Substitutions at the interface between a nanobody and the DUF6950 domain-containing protein of Paracoccus

The target was the DUF6950 domain-containing protein from Paracoccus; the sequence used may represent one domain of it. The binder was a nanobody of 122 residues, whose three complementarity-determining loops (CDR1, CDR2 and CDR3) faced the target. Every structure and every outcome described here was computed by a structure prediction model, and none has been confirmed by experiment. Residues in both chains are numbered sequentially.

Target sequence: MADRLGAFVEATASRPWDWATDNCTFWVADWALMRWGADFAARYRDRCRSEADAAALTAGGLVALVEPEIALPRKDAPAEGDIGVIEFRGRQVSAIWSGSHWLIRTPRGVAMVRARAIAIWGD

Starting nanobody sequence: QVQLQESGGGSVQAGGSLTLSCAASGYTLKNLLVGWFRQAPGKENEGVAAILSRIGVATYADSVKGRFTISRDNAKDTVYLRMNSLKPEDTAIYYCASTAPGRTKPFTFDYWGQGTQVTVSS

In the starting model, the binder lay across helical and loop segments of the target. From CDR1, Leu33 rested against target Leu33 and Met34, and Asn31 against target Arg45. In CDR2, Leu52 touched target Asp30 and Leu33, Ile55 lay on target Arg15, Val57 on target Ala11 and Met34, and Thr59 on Met34 alone. Arg54 formed a salt bridge with target Asp30 and a side-chain hydrogen bond to the backbone of target Thr21, although it also sat near the like-charged target Arg45. In CDR3, Thr99 met target Gly37, Pro106 met target Trp36, and Phe107 lay against target Trp36 and Asp123 while its backbone was hydrogen-bonded to that of Trp36. This was the first working design; each variant below was compared with the working design of its time and replaced it only if predicted to be better.

In Trial 1, for the Leu33Tyr/Arg54Tyr/Phe107Leu variant, binding to the target probably deteriorated, and by a wide margin. The working design was kept. No reliable placement of the variant emerged, so its new contacts could not be read. Tyrosine carries no positive charge and could not have replaced the salt bridge from Arg54 to target Asp30, which may have contributed, but the three effects cannot be separated.

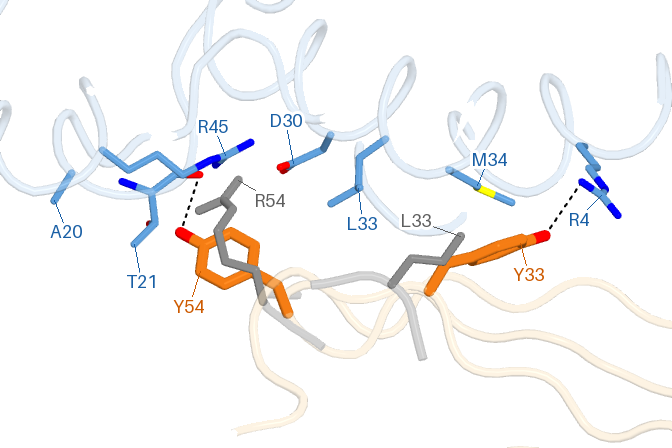
Close-up of Arg54Tyr and Leu33Tyr, with the old side chains in gray, the new ones in orange and target residues, including Asp30, Leu33, Met34 and Arg45, in blue. These views use one predicted model apiece and draw its polar contacts as dashes; the description keeps to bonds found in a majority of the models.

In Trial 2, applied to the working design, Asn31Gly/Leu33Gly/Phe107Ser was predicted to disfavor binding strongly, and it was not carried forward. Asn31 had touched target Arg45, Leu33 the target's Leu33 and Met34, and Phe107 the target's Trp36 and Asp123. The variant again lacked a dependable pose. Two glycines and a serine offer far less side-chain surface than the residues they replaced, a likely though undivided cause.

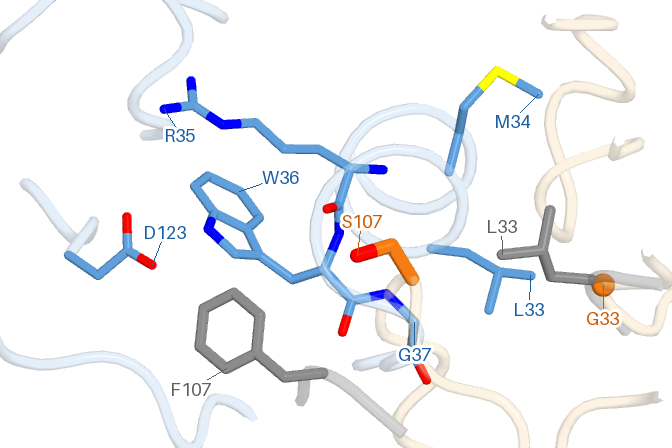
Close-up of Phe107Ser and Leu33Gly, the variant laid onto the earlier design's pose, with target Leu33, Met34, Trp36 and Asp123 among the residues drawn.

Trial 3 — Leu33Ile, binder against the target: a large predicted regression from the working design, which therefore stood. This substitution was made alone, so the loss belongs to position 33. Leucine had rested on target Leu33 and Met34; isoleucine is equally hydrophobic and of the same size, but branches nearer the backbone. The site may therefore be sensitive to side-chain shape, though the model gave no trustworthy pose from which to check this.

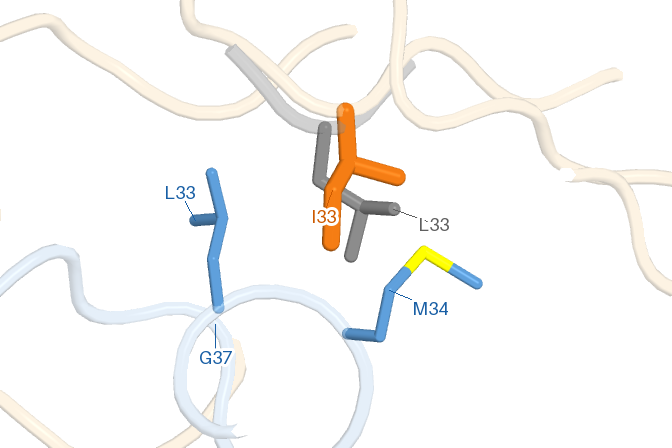
Close-up of Leu33Ile, with target Leu33, Met34 and Gly37 drawn.

In Trial 4, with Thr59Gln in place, the target was predicted to be engaged better than by the working design, and Gln59 was carried forward. Thr59, in CDR2, had touched only target Met34. Gln59 kept that contact, reached target Arg4 and formed a hydrogen bond with it. The longer, polar side chain probably suited a site where a hydrophobic residue lies beside a charged one. Elsewhere, the side chain of Thr104 gained a hydrogen bond to the backbone of target Gly37.

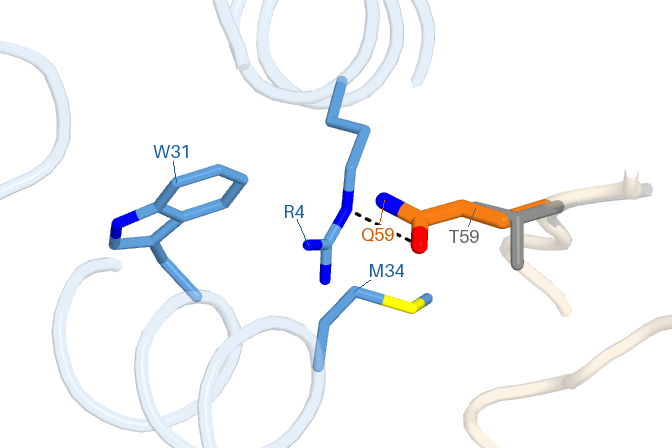
Close-up of Thr59Gln, with target Arg4, Trp31 and Met34 drawn.

In Trial 5, the Leu32Tyr/Leu33Asn/Ile55Phe variant was predicted to show much weaker binding than the working design, which was retained. Leu32 had made only marginal contact with target Leu33, whereas the binder's Leu33 lay on target Leu33 and Met34, and Ile55 on target Arg15. The variant's pose was not reliable. Asparagine puts a polar group where a hydrophobic side chain had met hydrophobic residues, a plausible part of the loss, but the trial does not isolate it.

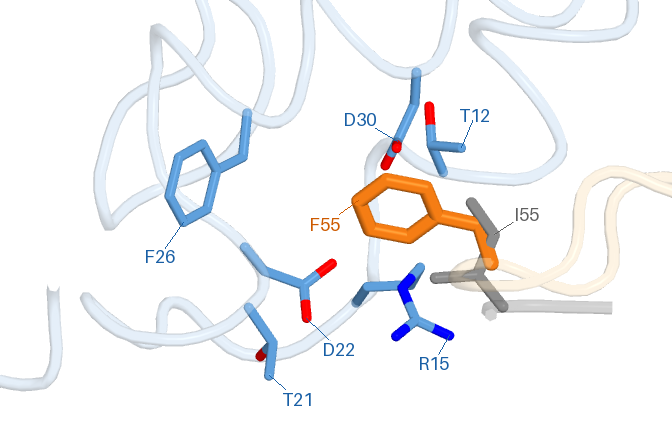
Close-up of Ile55Phe, the variant laid onto the earlier design's pose, with target Thr12, Arg15, Thr21 and Asp30 among the residues drawn.

Trial 6 gave this takeaway for Leu33Val/Thr99Leu: predicted binding deteriorated, and the pair was set aside. Val33 still touched target Leu33 but no longer Met34, as might be expected of a shorter side chain. Leu99, in CDR3, kept the contact with target Gly37 that Thr99 had made. Arg54 lost its contact with target Thr21, while Val57 gained one with target Phe8. The shares of the two substitutions remain unresolved.

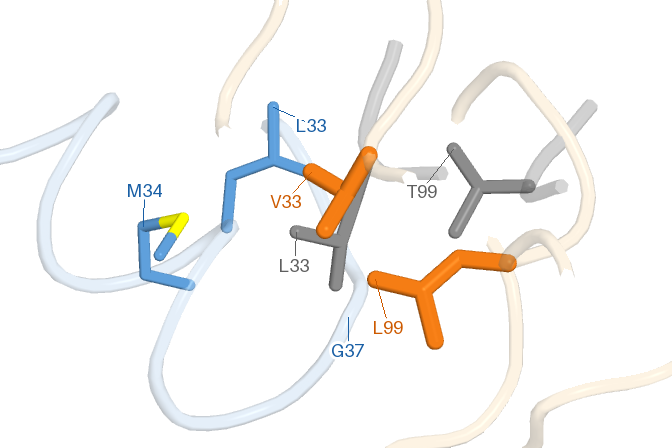
Close-up of Leu33Val and Thr99Leu, with target Leu33, Met34 and Gly37 drawn.

In Trial 7, for the Val57Ala/Gln59Thr/Arg103Ser variant, binding to the target probably deteriorated, and the working design stayed as it was. Ala57 lost the contact with target Ala11 but kept Met34. Thr59 still touched target Arg4 and Met34, without the hydrogen bond to Arg4. In CDR3, Arg103 had contacted target Glu69 and hydrogen-bonded to the backbone of Pro68; Ser103 instead formed a backbone-to-backbone hydrogen bond with target Asp39. The lost polar contact at position 59 may have mattered, but three changes were made together.

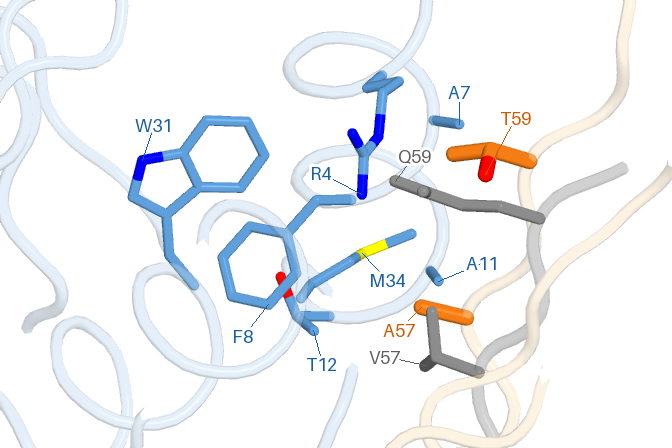
Close-up of Gln59Thr and Val57Ala, with target Arg4, Phe8, Ala11 and Met34 among the residues drawn.

In Trial 8, applied to the working design, Leu52Ile/Phe107Tyr was predicted to favor binding, and both substitutions were carried forward. Ile52 kept Leu52's contacts with target Asp30, Leu33 and Met34. Tyr107 preserved the aromatic contact with target Trp36 and Asp123 and the backbone hydrogen bond to Trp36, and added hydrogen bonds to both residues. The added hydroxyl group is a reasonable explanation, although the pair was not separated. These gains came despite the loss of Arg103's contacts with target Pro68 and Glu69.

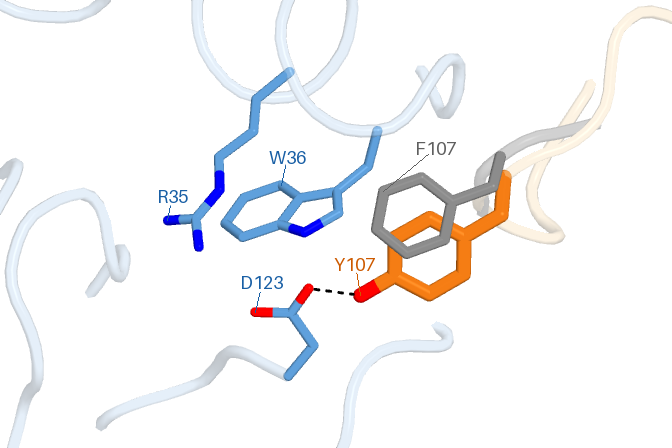
Close-up of Phe107Tyr, with target Arg35, Trp36 and Asp123 drawn.

Trial 9 — Val57Ala/Arg103Ser/Lys105Arg, binder against the target: a predicted improvement on the working design, so all three were adopted. The contacts do not readily explain it. Ala57 only grazed target Phe8, Ala11, Thr12 and Met34, where Val57 had lain firmly against Ala11. Ser103 lost the backbone hydrogen bond that Arg103 had made to target Asp39, and Arg105, like Lys105, stayed at the margin near target Gly37 and Ala38. Pro106 moved from target Trp36 to Ala71.

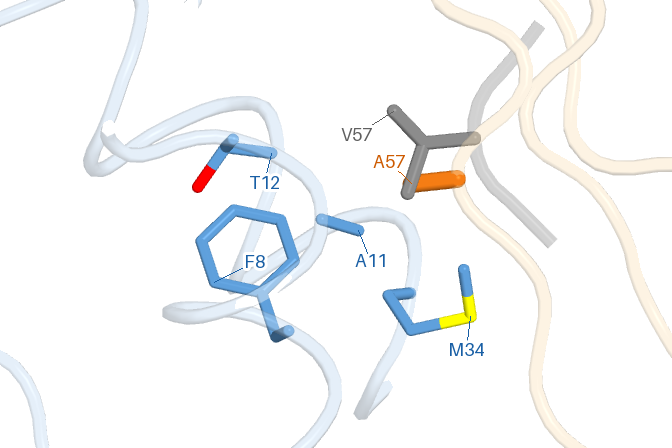
Close-up of Val57Ala, with target Phe8, Ala11, Thr12 and Met34 drawn.

In Trial 10, with Ile55Tyr in place, the target was predicted to be engaged far worse than by the working design, which was kept. In CDR2, Ile55 had lain against target Arg15 and Asp30. Because nothing else changed, the loss can be assigned to this position. Tyrosine is much bulkier than isoleucine and may not have fitted the space, but no dependable pose was available to show how.

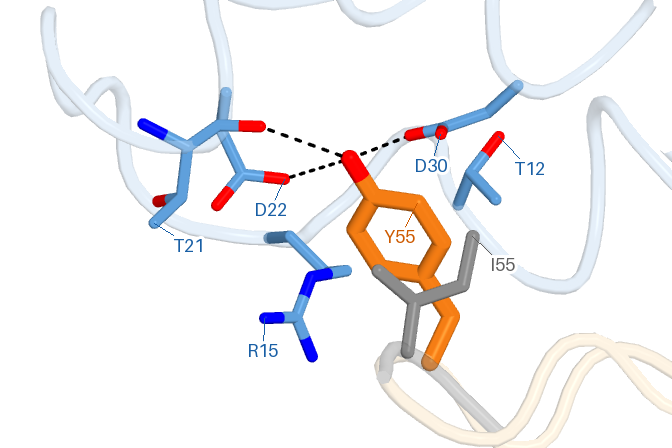
Close-up of Ile55Tyr, with target Thr12, Arg15, Thr21, Asp22 and Asp30 drawn.

In Trial 11, the Ala58Asp/Ser103Asp variant was predicted to show weaker binding than the working design, and neither substitution was retained. Position 58 remained at the edge of target Met34, and position 103 at the edge of target Gly37, Ala38 and Asp39. Asp103 brought a negative charge near the negative Asp39, a possible source of repulsion. Pro106 also lost its contact with target Ala71, and the two substitutions cannot be judged separately.

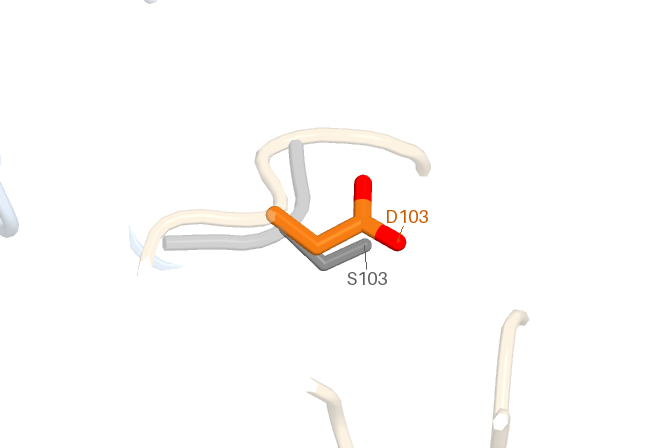
Close-up of Ser103Asp, with no target residue close enough to be drawn.

Trial 12 gave this takeaway for Leu29Phe/Leu32Ala: predicted binding improved, and both CDR1 substitutions were carried forward. Neither explains the result directly. Position 29 had no lasting contact with the target before or after, and position 32 stayed at the fringe of target Leu33. The one recorded gain was distant, with Pro106 now touching target Ala38.

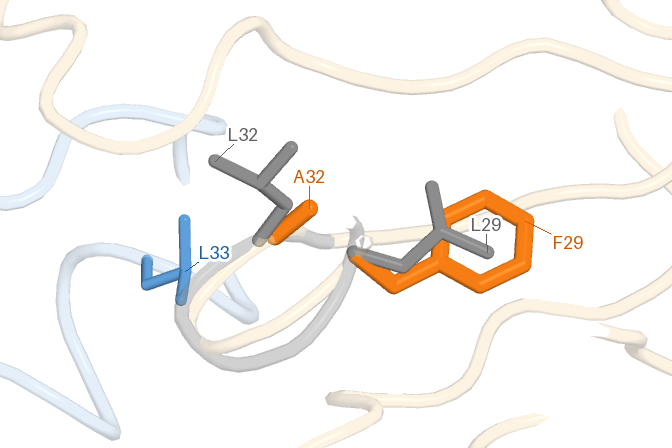
Close-up of Leu32Ala and Leu29Phe, with target Leu33 drawn.

In Trial 13, for the Ile52Ala/Tyr107Phe variant, binding to the target probably deteriorated by a large margin, so the working design was unchanged. Ala52 kept target Met34 but lost Asp30 and Leu33, consistent with its smaller side chain. Phe107 kept Trp36 and the backbone hydrogen bond, but lost both the contact and the hydrogen bond with target Asp123. Nearby contacts also shifted: Ile55 left target Arg15 for Phe8 and Thr12. The two contributions remain entangled.

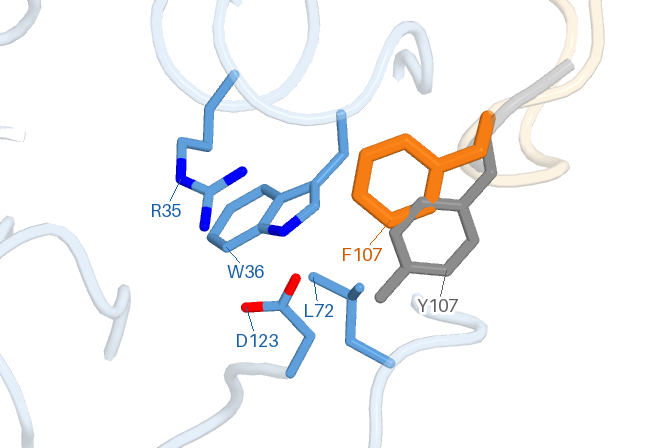
Close-up of Tyr107Phe, with target Arg35, Trp36, Leu72 and Asp123 drawn.

In Trial 14, applied to the working design, Ile55Ala/Tyr107Ile was predicted to disfavor binding strongly, and it was rejected. Ile55 had covered target Arg15 and Asp30, while Tyr107 had engaged Trp36 and Asp123. Alanine offers less surface, and isoleucine has neither an aromatic ring nor a hydroxyl group. Either loss could have contributed, but the variant's pose was too uncertain to say.

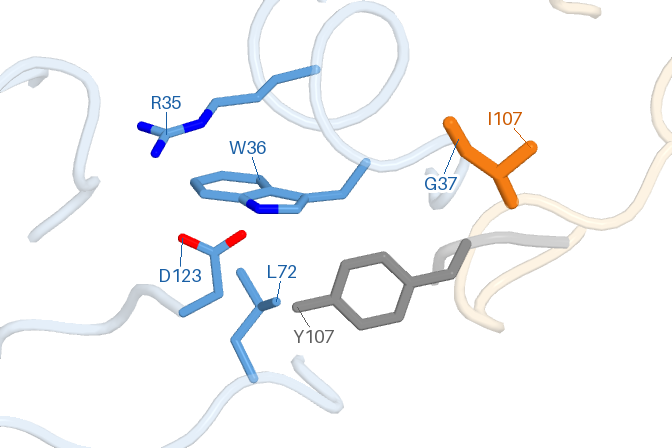
Close-up of Tyr107Ile, with target Trp36, Gly37, Leu72 and Asp123 among the residues drawn.

Trial 15 — Ala57Val/Gln59Thr, binder against the target: a predicted regression from the working design, which was left in place. Val57 regained firm contact with target Ala11 and Met34. Thr59, however, kept only Met34, losing its contact with target Arg4 and the hydrogen bonds to that residue's side chain and backbone. The lost polar contacts probably outweighed the added hydrophobic one, although the pair was not divided.

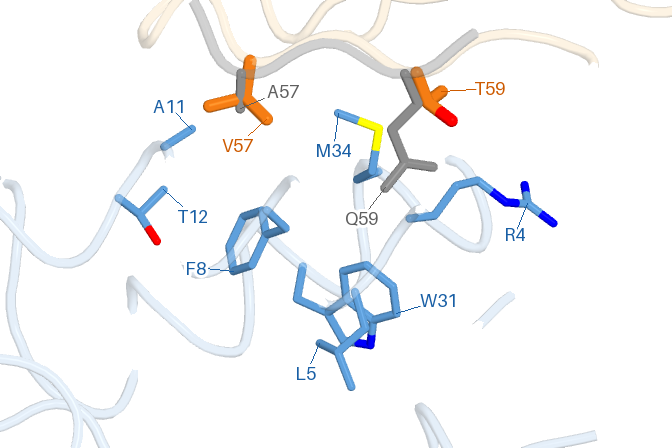
Close-up of Gln59Thr and Ala57Val, with target Arg4, Ala11, Trp31 and Met34 among the residues drawn.

The best design overall was therefore the one reached in Trial 12, predicted to bind far better than the starting nanobody. It carried Leu29Phe, Leu32Ala, Leu52Ile, Val57Ala, Thr59Gln, Arg103Ser, Lys105Arg and Phe107Tyr.

Best design sequence: QVQLQESGGGSVQAGGSLTLSCAASGYTFKNALVGWFRQAPGKENEGVAAIISRIGAAQYADSVKGRFTISRDNAKDTVYLRMNSLKPEDTAIYYCASTAPGSTRPYTFDYWGQGTQVTVSS

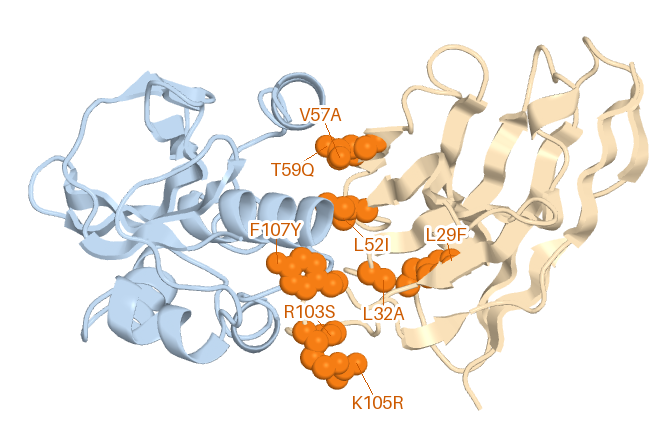
The whole final complex, with the target in pale blue, the binder in pale orange and the side chains that differ from the start shown as orange spheres.

Taken together, the predictions favor a binder that meets target Leu33 and Met34 with hydrophobic side chains from CDR1 and CDR2. Leucine at position 33 was the clearest requirement: isoleucine alone was predicted to be far worse, and every combination that replaced Leu33 also lost. Position 52 accepted isoleucine in an improved pair, whereas alanine appeared in a pair predicted to be far worse. At position 55, isoleucine is favored beside target Arg15 and Asp30. Tyrosine alone was predicted to be far worse, and phenylalanine and alanine occurred only in losing combinations.

Position 59 favors glutamine, which can touch Met34 and hydrogen-bond to Arg4; it improved the predicted result alone, and both combinations that restored threonine were worse. Position 107 favors an aromatic residue against Trp36, preferably tyrosine, whose hydroxyl group can also serve Asp123, though it was only ever tested in combinations. Arg54 is best kept for its salt bridge with Asp30, with the caution that its one replacement came alongside two others.

The remaining lessons are weaker. Alanine at position 57 and serine at position 103 belonged to both a losing and an improved combination, so neither is a firm rule. Added negative charge near Asp39 is best avoided, on the evidence of one paired trial. The benefit predicted for the changes at positions 29 and 32 remains unexplained by contacts, and is better treated as an observation than as a principle.